# Nanobody swaps against ER membrane protein complex subunit 8

The target, ER membrane protein complex subunit 8 from Varanus komodoensis: MKLSTQAYCKMVLHGAKYPHCAVNGLLVAERQPPRGREREPALLVDCIPLFHGGLALAPMLEVALTLIDSWCKENSYVIAGYYQANERMKDASPNQVAEKVASRIAEGFNDPALIMVDNTKFTMECIEPTVHVYEQHENKWRCKDPHFDYCEDWSEAQRISASLLDSRSYETLVDFDNHLDDIRNDWTNPEINKAVLHLC

The starting nanobody, numbered sequentially along its chain: QVQLQESGGGLVQPGGSLRLSCTASESIDGLVAMGWYRQISGKERELVARIFNIDDYPDYSDSVKGRFTITRDNTKNTVYLQMNSLKRGDTAVYYCNAILLEDGELEQIWGQGTQVTVSS

All structures and binding outcomes here were computed, and none came from an assay.

## CDR3 and CDR2 beside the target helices

Ile99Leu and Gly104Asp, both in CDR3, were predicted to make the binder more potent than the starting design. Asp104 rested against target Ser70, which glycine had only grazed, and binder Leu106 gained contact with target Val63. Leu99 remained peripheral. This candidate became the parent.

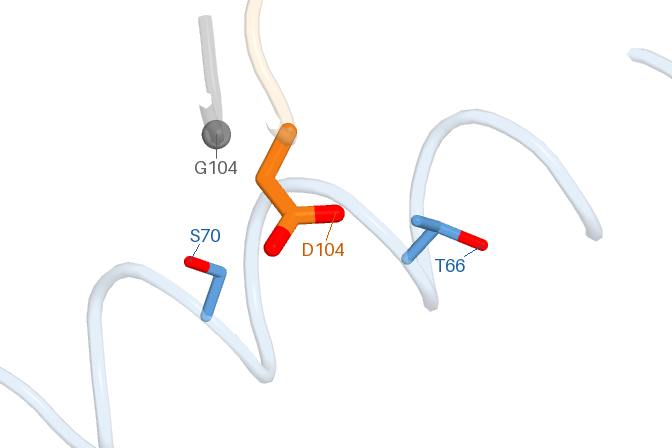
Gly104Asp near target Thr66 and Ser70, with the old side chain gray, the new one orange and target residues blue. Throughout, dashed lines are the polar contacts of just the one model drawn; the text goes by what most predictions agree on, which may be fewer bonds.

As I read the predictions, Arg50Lys and Tyr57His in CDR2, with Leu101Phe and Asp104Asn in CDR3, were a large loss for binding. Lys50 kept the salt bridge to target Asp181 but lost arginine's packing and backbone hydrogen bond at target Leu180. His57 left target Pro59 and Asn104 left Ser70, which Phe101's added reach to Val63 apparently could not offset.

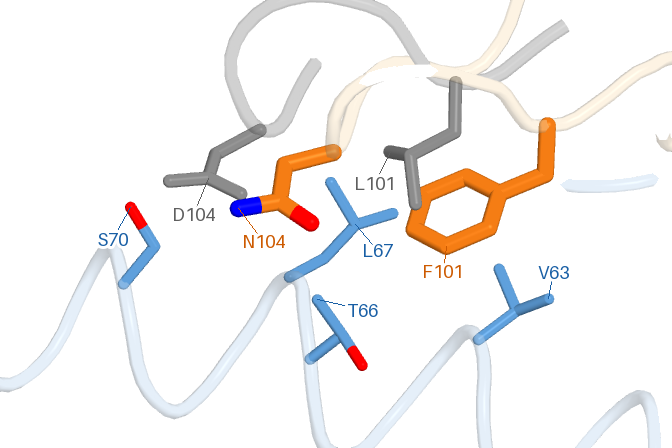
Leu101Phe and Asp104Asn with target Val63, Thr66, Leu67 and Ser70.

Against the parent, Ala33Met in CDR1 with Tyr57Ala likely lost on predicted binding. Met33 only brushed target Leu180, while binder Arg50 lost its hold there. Ala57 gave up the tyrosine's contact with target Pro59.

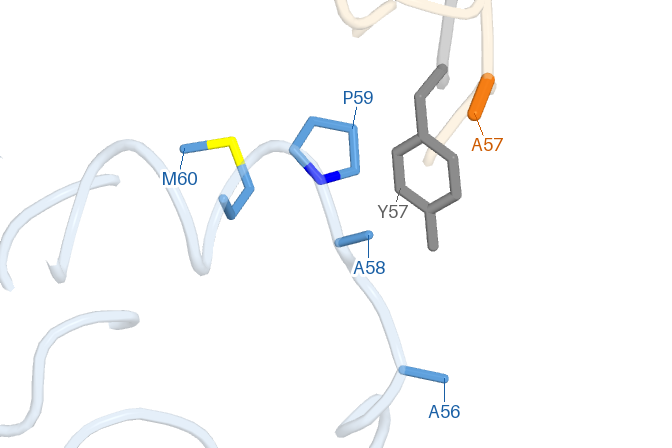
Tyr57Ala with target Ala56, Ala58, Pro59 and Met60.

For Phe52Val and Tyr57Met in CDR2, the model expected binding to hold about level. The smaller Val52 kept target Pro59 but lost Met60, and Met57 made no lasting contact. Other binder residues may have compensated: Val32 reached target Met60, and Gln108 replaced Arg50 in bonding to the target's Leu180 backbone. The parent stayed.

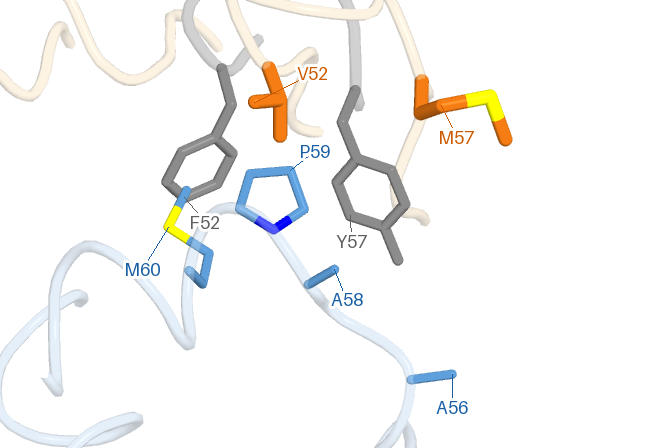
Phe52Val and Tyr57Met with target Ala56, Ala58, Pro59 and Met60.

In silico, the affinity of the Arg50Asn, Tyr57Ile, Leu99Met and Leu101Phe candidate fell far below the parent's. It could not be placed reliably on the target, leaving no contacts to compare. A short, neutral asparagine cannot reproduce Arg50's salt bridge to target Asp181, which was one plausible cause.

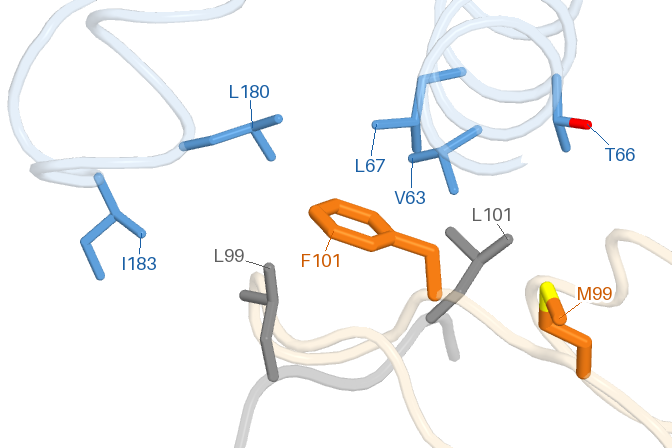
Leu101Phe and Leu99Met with target Val63, Thr66, Leu67, Leu180 and Ile183.

Val32Ala in CDR1 and the reversion Asp104Gly were predicted to leave the binder less potent than the parent. Both removed side-chain atoms, reducing the packing on target Val63 and Ser70, respectively, to a light touch.

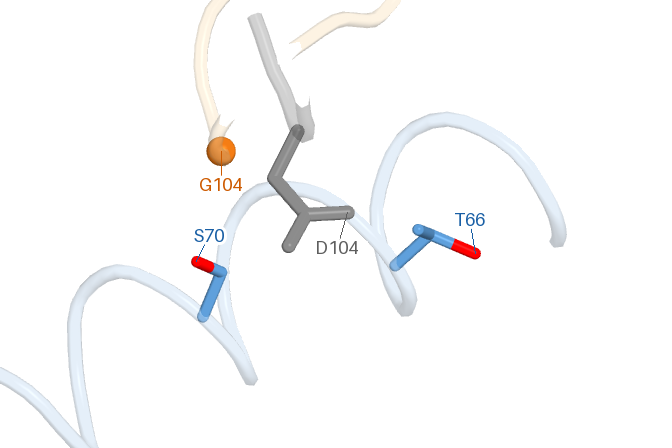
Asp104Gly with target Thr66 and Ser70.

## The target's Pro59 patch and the surrounding loops

By my reading of the model, Phe52Trp, Ile54Trp and Tyr57Ala, with Glu107Ser in CDR3, were a gain for binding. Trp52 traded target Pro59 for Leu180 while keeping Met60, its larger ring spanning two stretches of the target chain. Trp54 still covered Pro59, Ser107 stayed marginal, and binder Asp104 gained target Thr66. Ala57 again lacked contact, so the tyrosine was evidently dispensable here. All four swaps entered the parent.

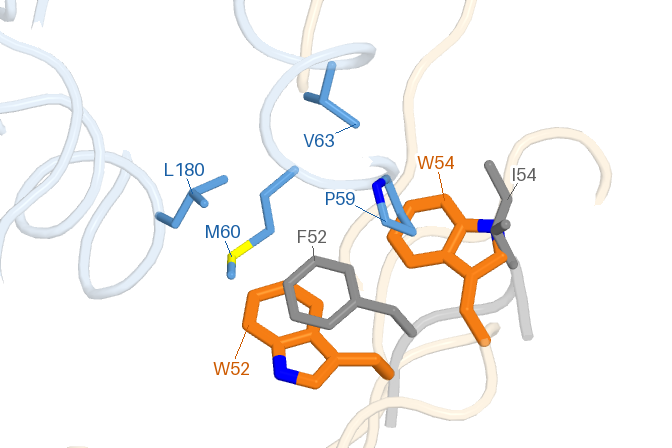
Phe52Trp and Ile54Trp with target Pro59, Met60, Val63 and Leu180.

Leu31Phe in CDR1 with Pro58Thr in CDR2 likely lost heavily to the parent on predicted binding. Neither position touched the target consistently before or after, so the contacts did not explain the result.

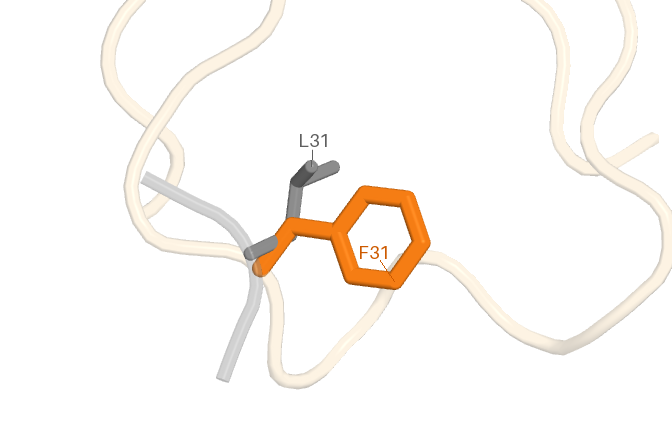
Leu31Phe, with no target residue close enough to draw.

For Trp54Met and Leu101Phe, the model expected binding to fall. Met54 kept target Pro59 and added Met60, while Phe101 met the same target Val63, Thr66 and Leu67 as leucine. However, binder Leu106 slipped off target Ile183, perhaps because the bulkier ring nudged CDR3.

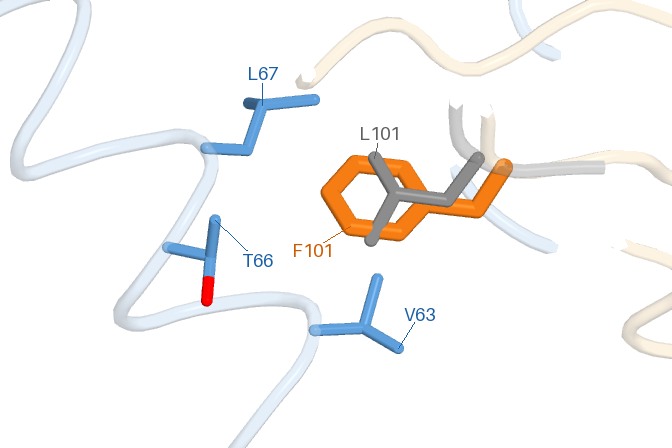
Leu101Phe with target Val63, Thr66 and Leu67.

Computed affinity declined steeply from the parent's with Leu101Tyr, Leu106Ile and Gln108Asp, all in CDR3. No trustworthy binding arrangement emerged. The swaps reshaped both leucines covering target Val63 and Leu67, and put a negative charge where glutamine had met target Ile183, near the acidic Asp181. Any of these could have contributed.

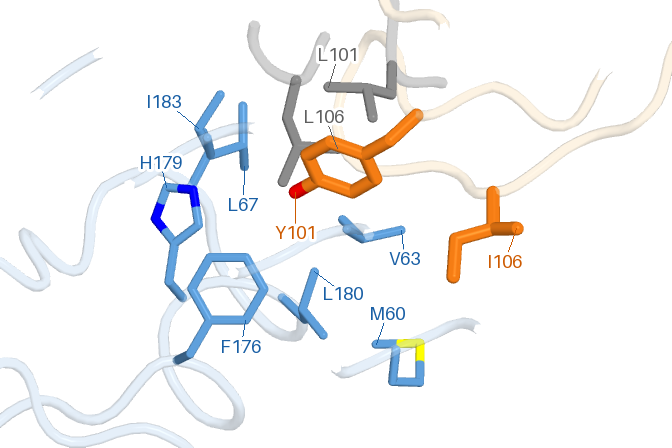
Leu101Tyr and Leu106Ile with target Met60, Val63, Leu67, Phe176, His179, Leu180 and Ile183.

Ala33Met, Asn53Lys and Leu100Arg, one in each CDR, were predicted to make the binder more potent than the parent. None made steady target contact before or after, so any effect was probably indirect, perhaps through loop shape or added positive charge facing an acidic site. Binder Arg50 traded its bond to target Leu180 for packing on Met60, and framework Tyr37 moved its hydrogen bond from the backbone of target Asp181 to the side chain. These swaps were carried forward, including Met33, which had earlier appeared in a losing pair.

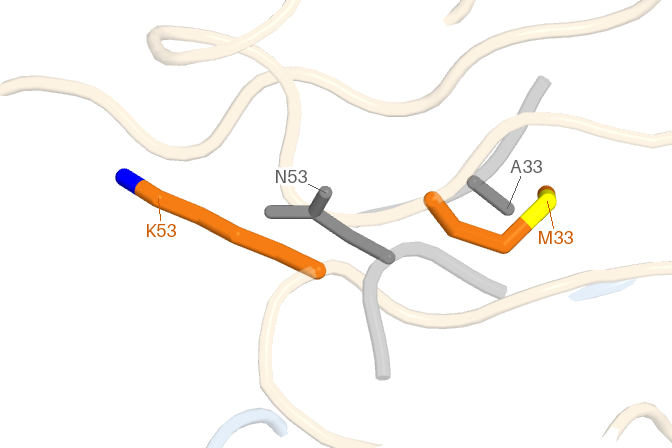
Ala33Met and Asn53Lys, with no target residue close enough to draw.

The way I saw the prediction, Trp54Glu, Asp55Glu and Pro58Thr in CDR2 were a gain for binding. Glu54 kept target Pro59 but released Val63, and Glu55 lost aspartate's contact with Pro59. Meanwhile, binder Ala57 settled on target Pro59 and binder Asp59 on target Leu57, which Thr58 also grazed. The loop may have reseated more favorably. This candidate became the parent, showing that Thr58 was tolerable in this setting.

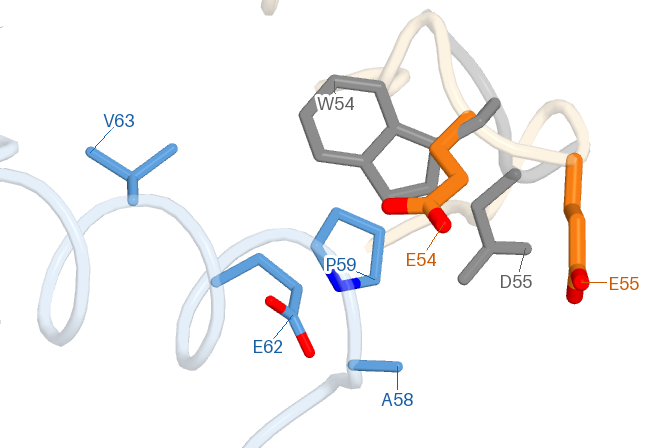
Trp54Glu and Asp55Glu with target Ala58, Pro59, Glu62 and Val63.

## CDR3 from target Ser70 to Ile183

Against the parent, Glu54Leu, Asp59Asn, Leu99Pro and Asp104Lys likely lost by a wide margin in predicted binding. Lys104 kept target Thr66 and Ser70 but brought a positive charge close to target Lys73, a probable repulsion. Leu54 retained target Pro59, Asn59 loosened from target Leu57, and Pro99 lost even leucine's faint contacts. Proline may also have distorted the base of CDR3.

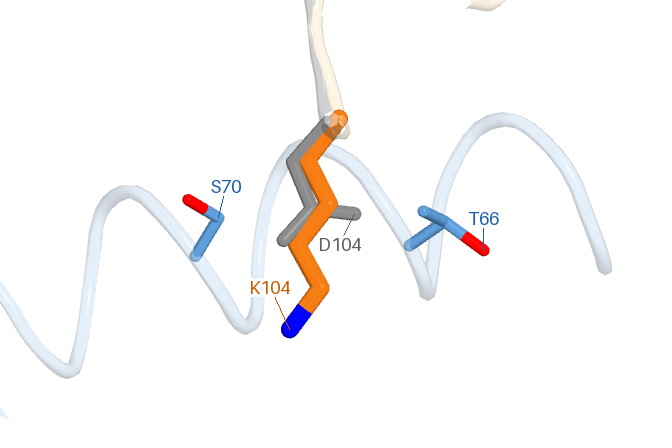
Asp104Lys with target Thr66 and Ser70.

For Trp52Phe and Leu106Trp, the model expected binding to drop. Trp106 kept leucine's partners, added target His179 and Leu180, and hydrogen-bonded to His179. Yet Phe52 let go of target Leu180, and binder Leu101 and Asp104 both left target Thr66. The larger residue at 106 may have won its contacts at its neighbors' expense.

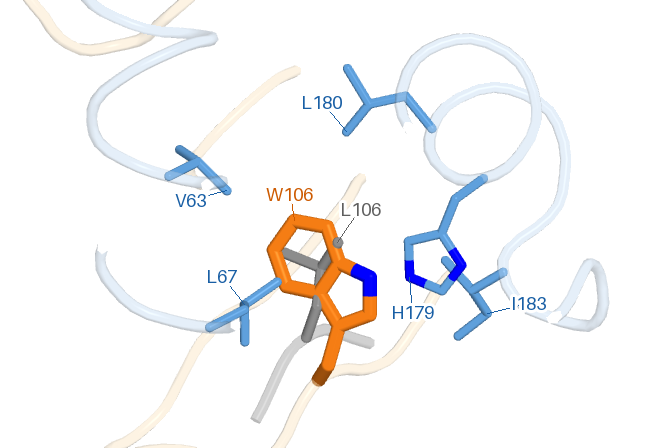
Leu106Trp with target Val63, Leu67, His179, Leu180 and Ile183.

In silico, Val32Leu, Leu99Tyr and Gln108Thr put affinity far below the parent's. Leu32 reached target Val63, and Tyr99 packed against target Leu180 and bonded to its backbone. But the shorter Thr108 lost glutamine's hydrogen bonds to the target backbone at Leu180, Asp181 and Ile183. Binder Arg50 also lost its salt bridge to target Asp181, and CDR3 left target Thr66. These losses seemed to outweigh the new packing.

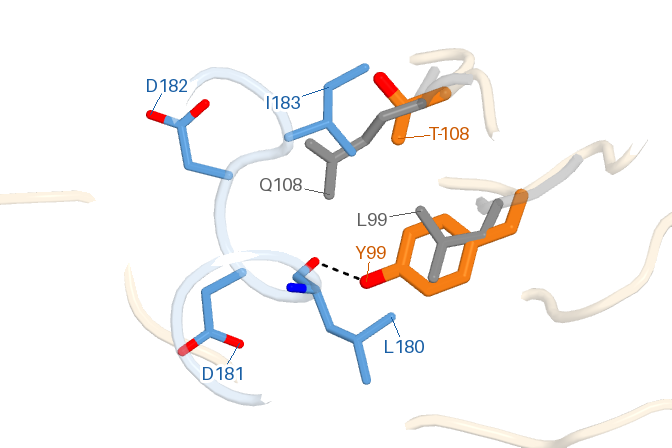
Gln108Thr and Leu99Tyr with target Leu180, Asp181, Asp182 and Ile183.

Asp59Glu, Leu101Ala, Asp104Val and Ser107Asp were predicted to render the binder less potent than the parent. Glu59 kept target Leu57, but its longer side chain brought negative charge near target Asp177. Ala101 and Val104 both lost target Thr66, while Asp107, like serine, only skimmed target Ile183.

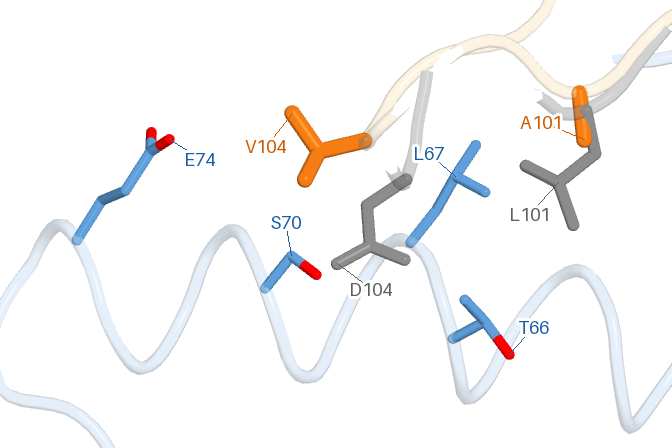
Asp104Val and Leu101Ala with target Thr66, Leu67, Ser70 and Glu74.

I read Arg50Leu with Leu106Lys as a large predicted loss for binding. The model found no dependable placement for this candidate. Leucine could not replace arginine's salt bridges to target Asp177 and Asp181, and lysine put a charge where Leu106 had covered target Val63, Leu67 and Ile183. Either mismatch might have sufficed.

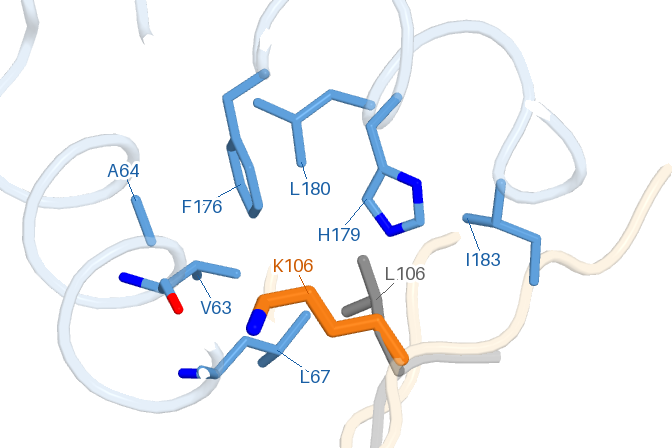
Leu106Lys, laid onto the parent's pose, with target Val63, Ala64, Leu67, Phe176, His179, Leu180 and Ile183.

## What the predictions favored at this site

The best design overall was the parent formed by Trp54Glu, Asp55Glu and Pro58Thr, with a confidently modelled interface and far better predicted binding than the start: QVQLQESGGGLVQPGGSLRLSCTASESIDGLVMMGWYRQISGKERELVARIWKEEDATDYSDSVKGRFTITRDNTKNTVYLQMNSLKRGDTAVYYCNALRLEDDELSQIWGQGTQVTVSS

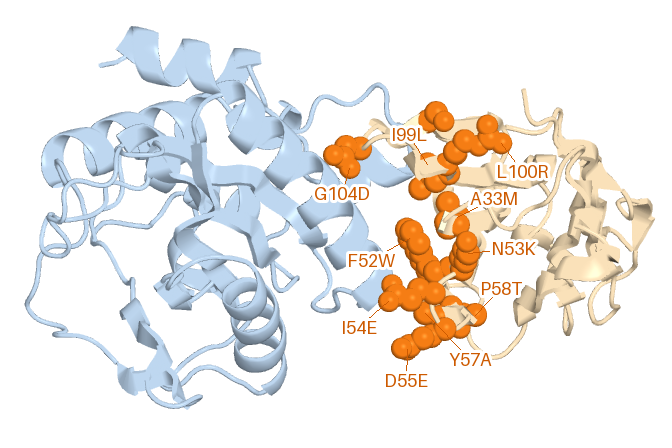
The final complex, with the target pale blue, the binder pale orange and side chains that differ from the start as orange spheres.

Swaps always came in groups, so these preferences remained inferences. At the target's acidic patch, the predictions favored binder Arg50 pairing with Asp177 and Asp181, supported by hydrogen bonds from binder Tyr37 to Asp181 and from binder Gln108 to the nearby backbone.

On the hydrophobic surface, they favored a broad ring at binder position 52, where tryptophan covered target Pro59, Met60 and Leu180, although valine had been tolerated earlier. Leucine suited binder position 106, against target Val63, Leu67 and Ile183, and position 101, beside target Thr66. At the edges, they favored binder Asp104 against target Thr66 and Ser70, and binder Asp59 against target Leu57. Binder Glu54 and Ala57 sufficed at target Pro59 without aromatic bulk.

The predictions argued against replacing binder Arg50, shortening Gln108, putting aromatic rings at 99, 101 or 106, or charging position 106. They also disfavored positive charge near target Lys73 and negative charge reaching toward target Asp177. New contacts generally failed to pay off when these central interactions were lost.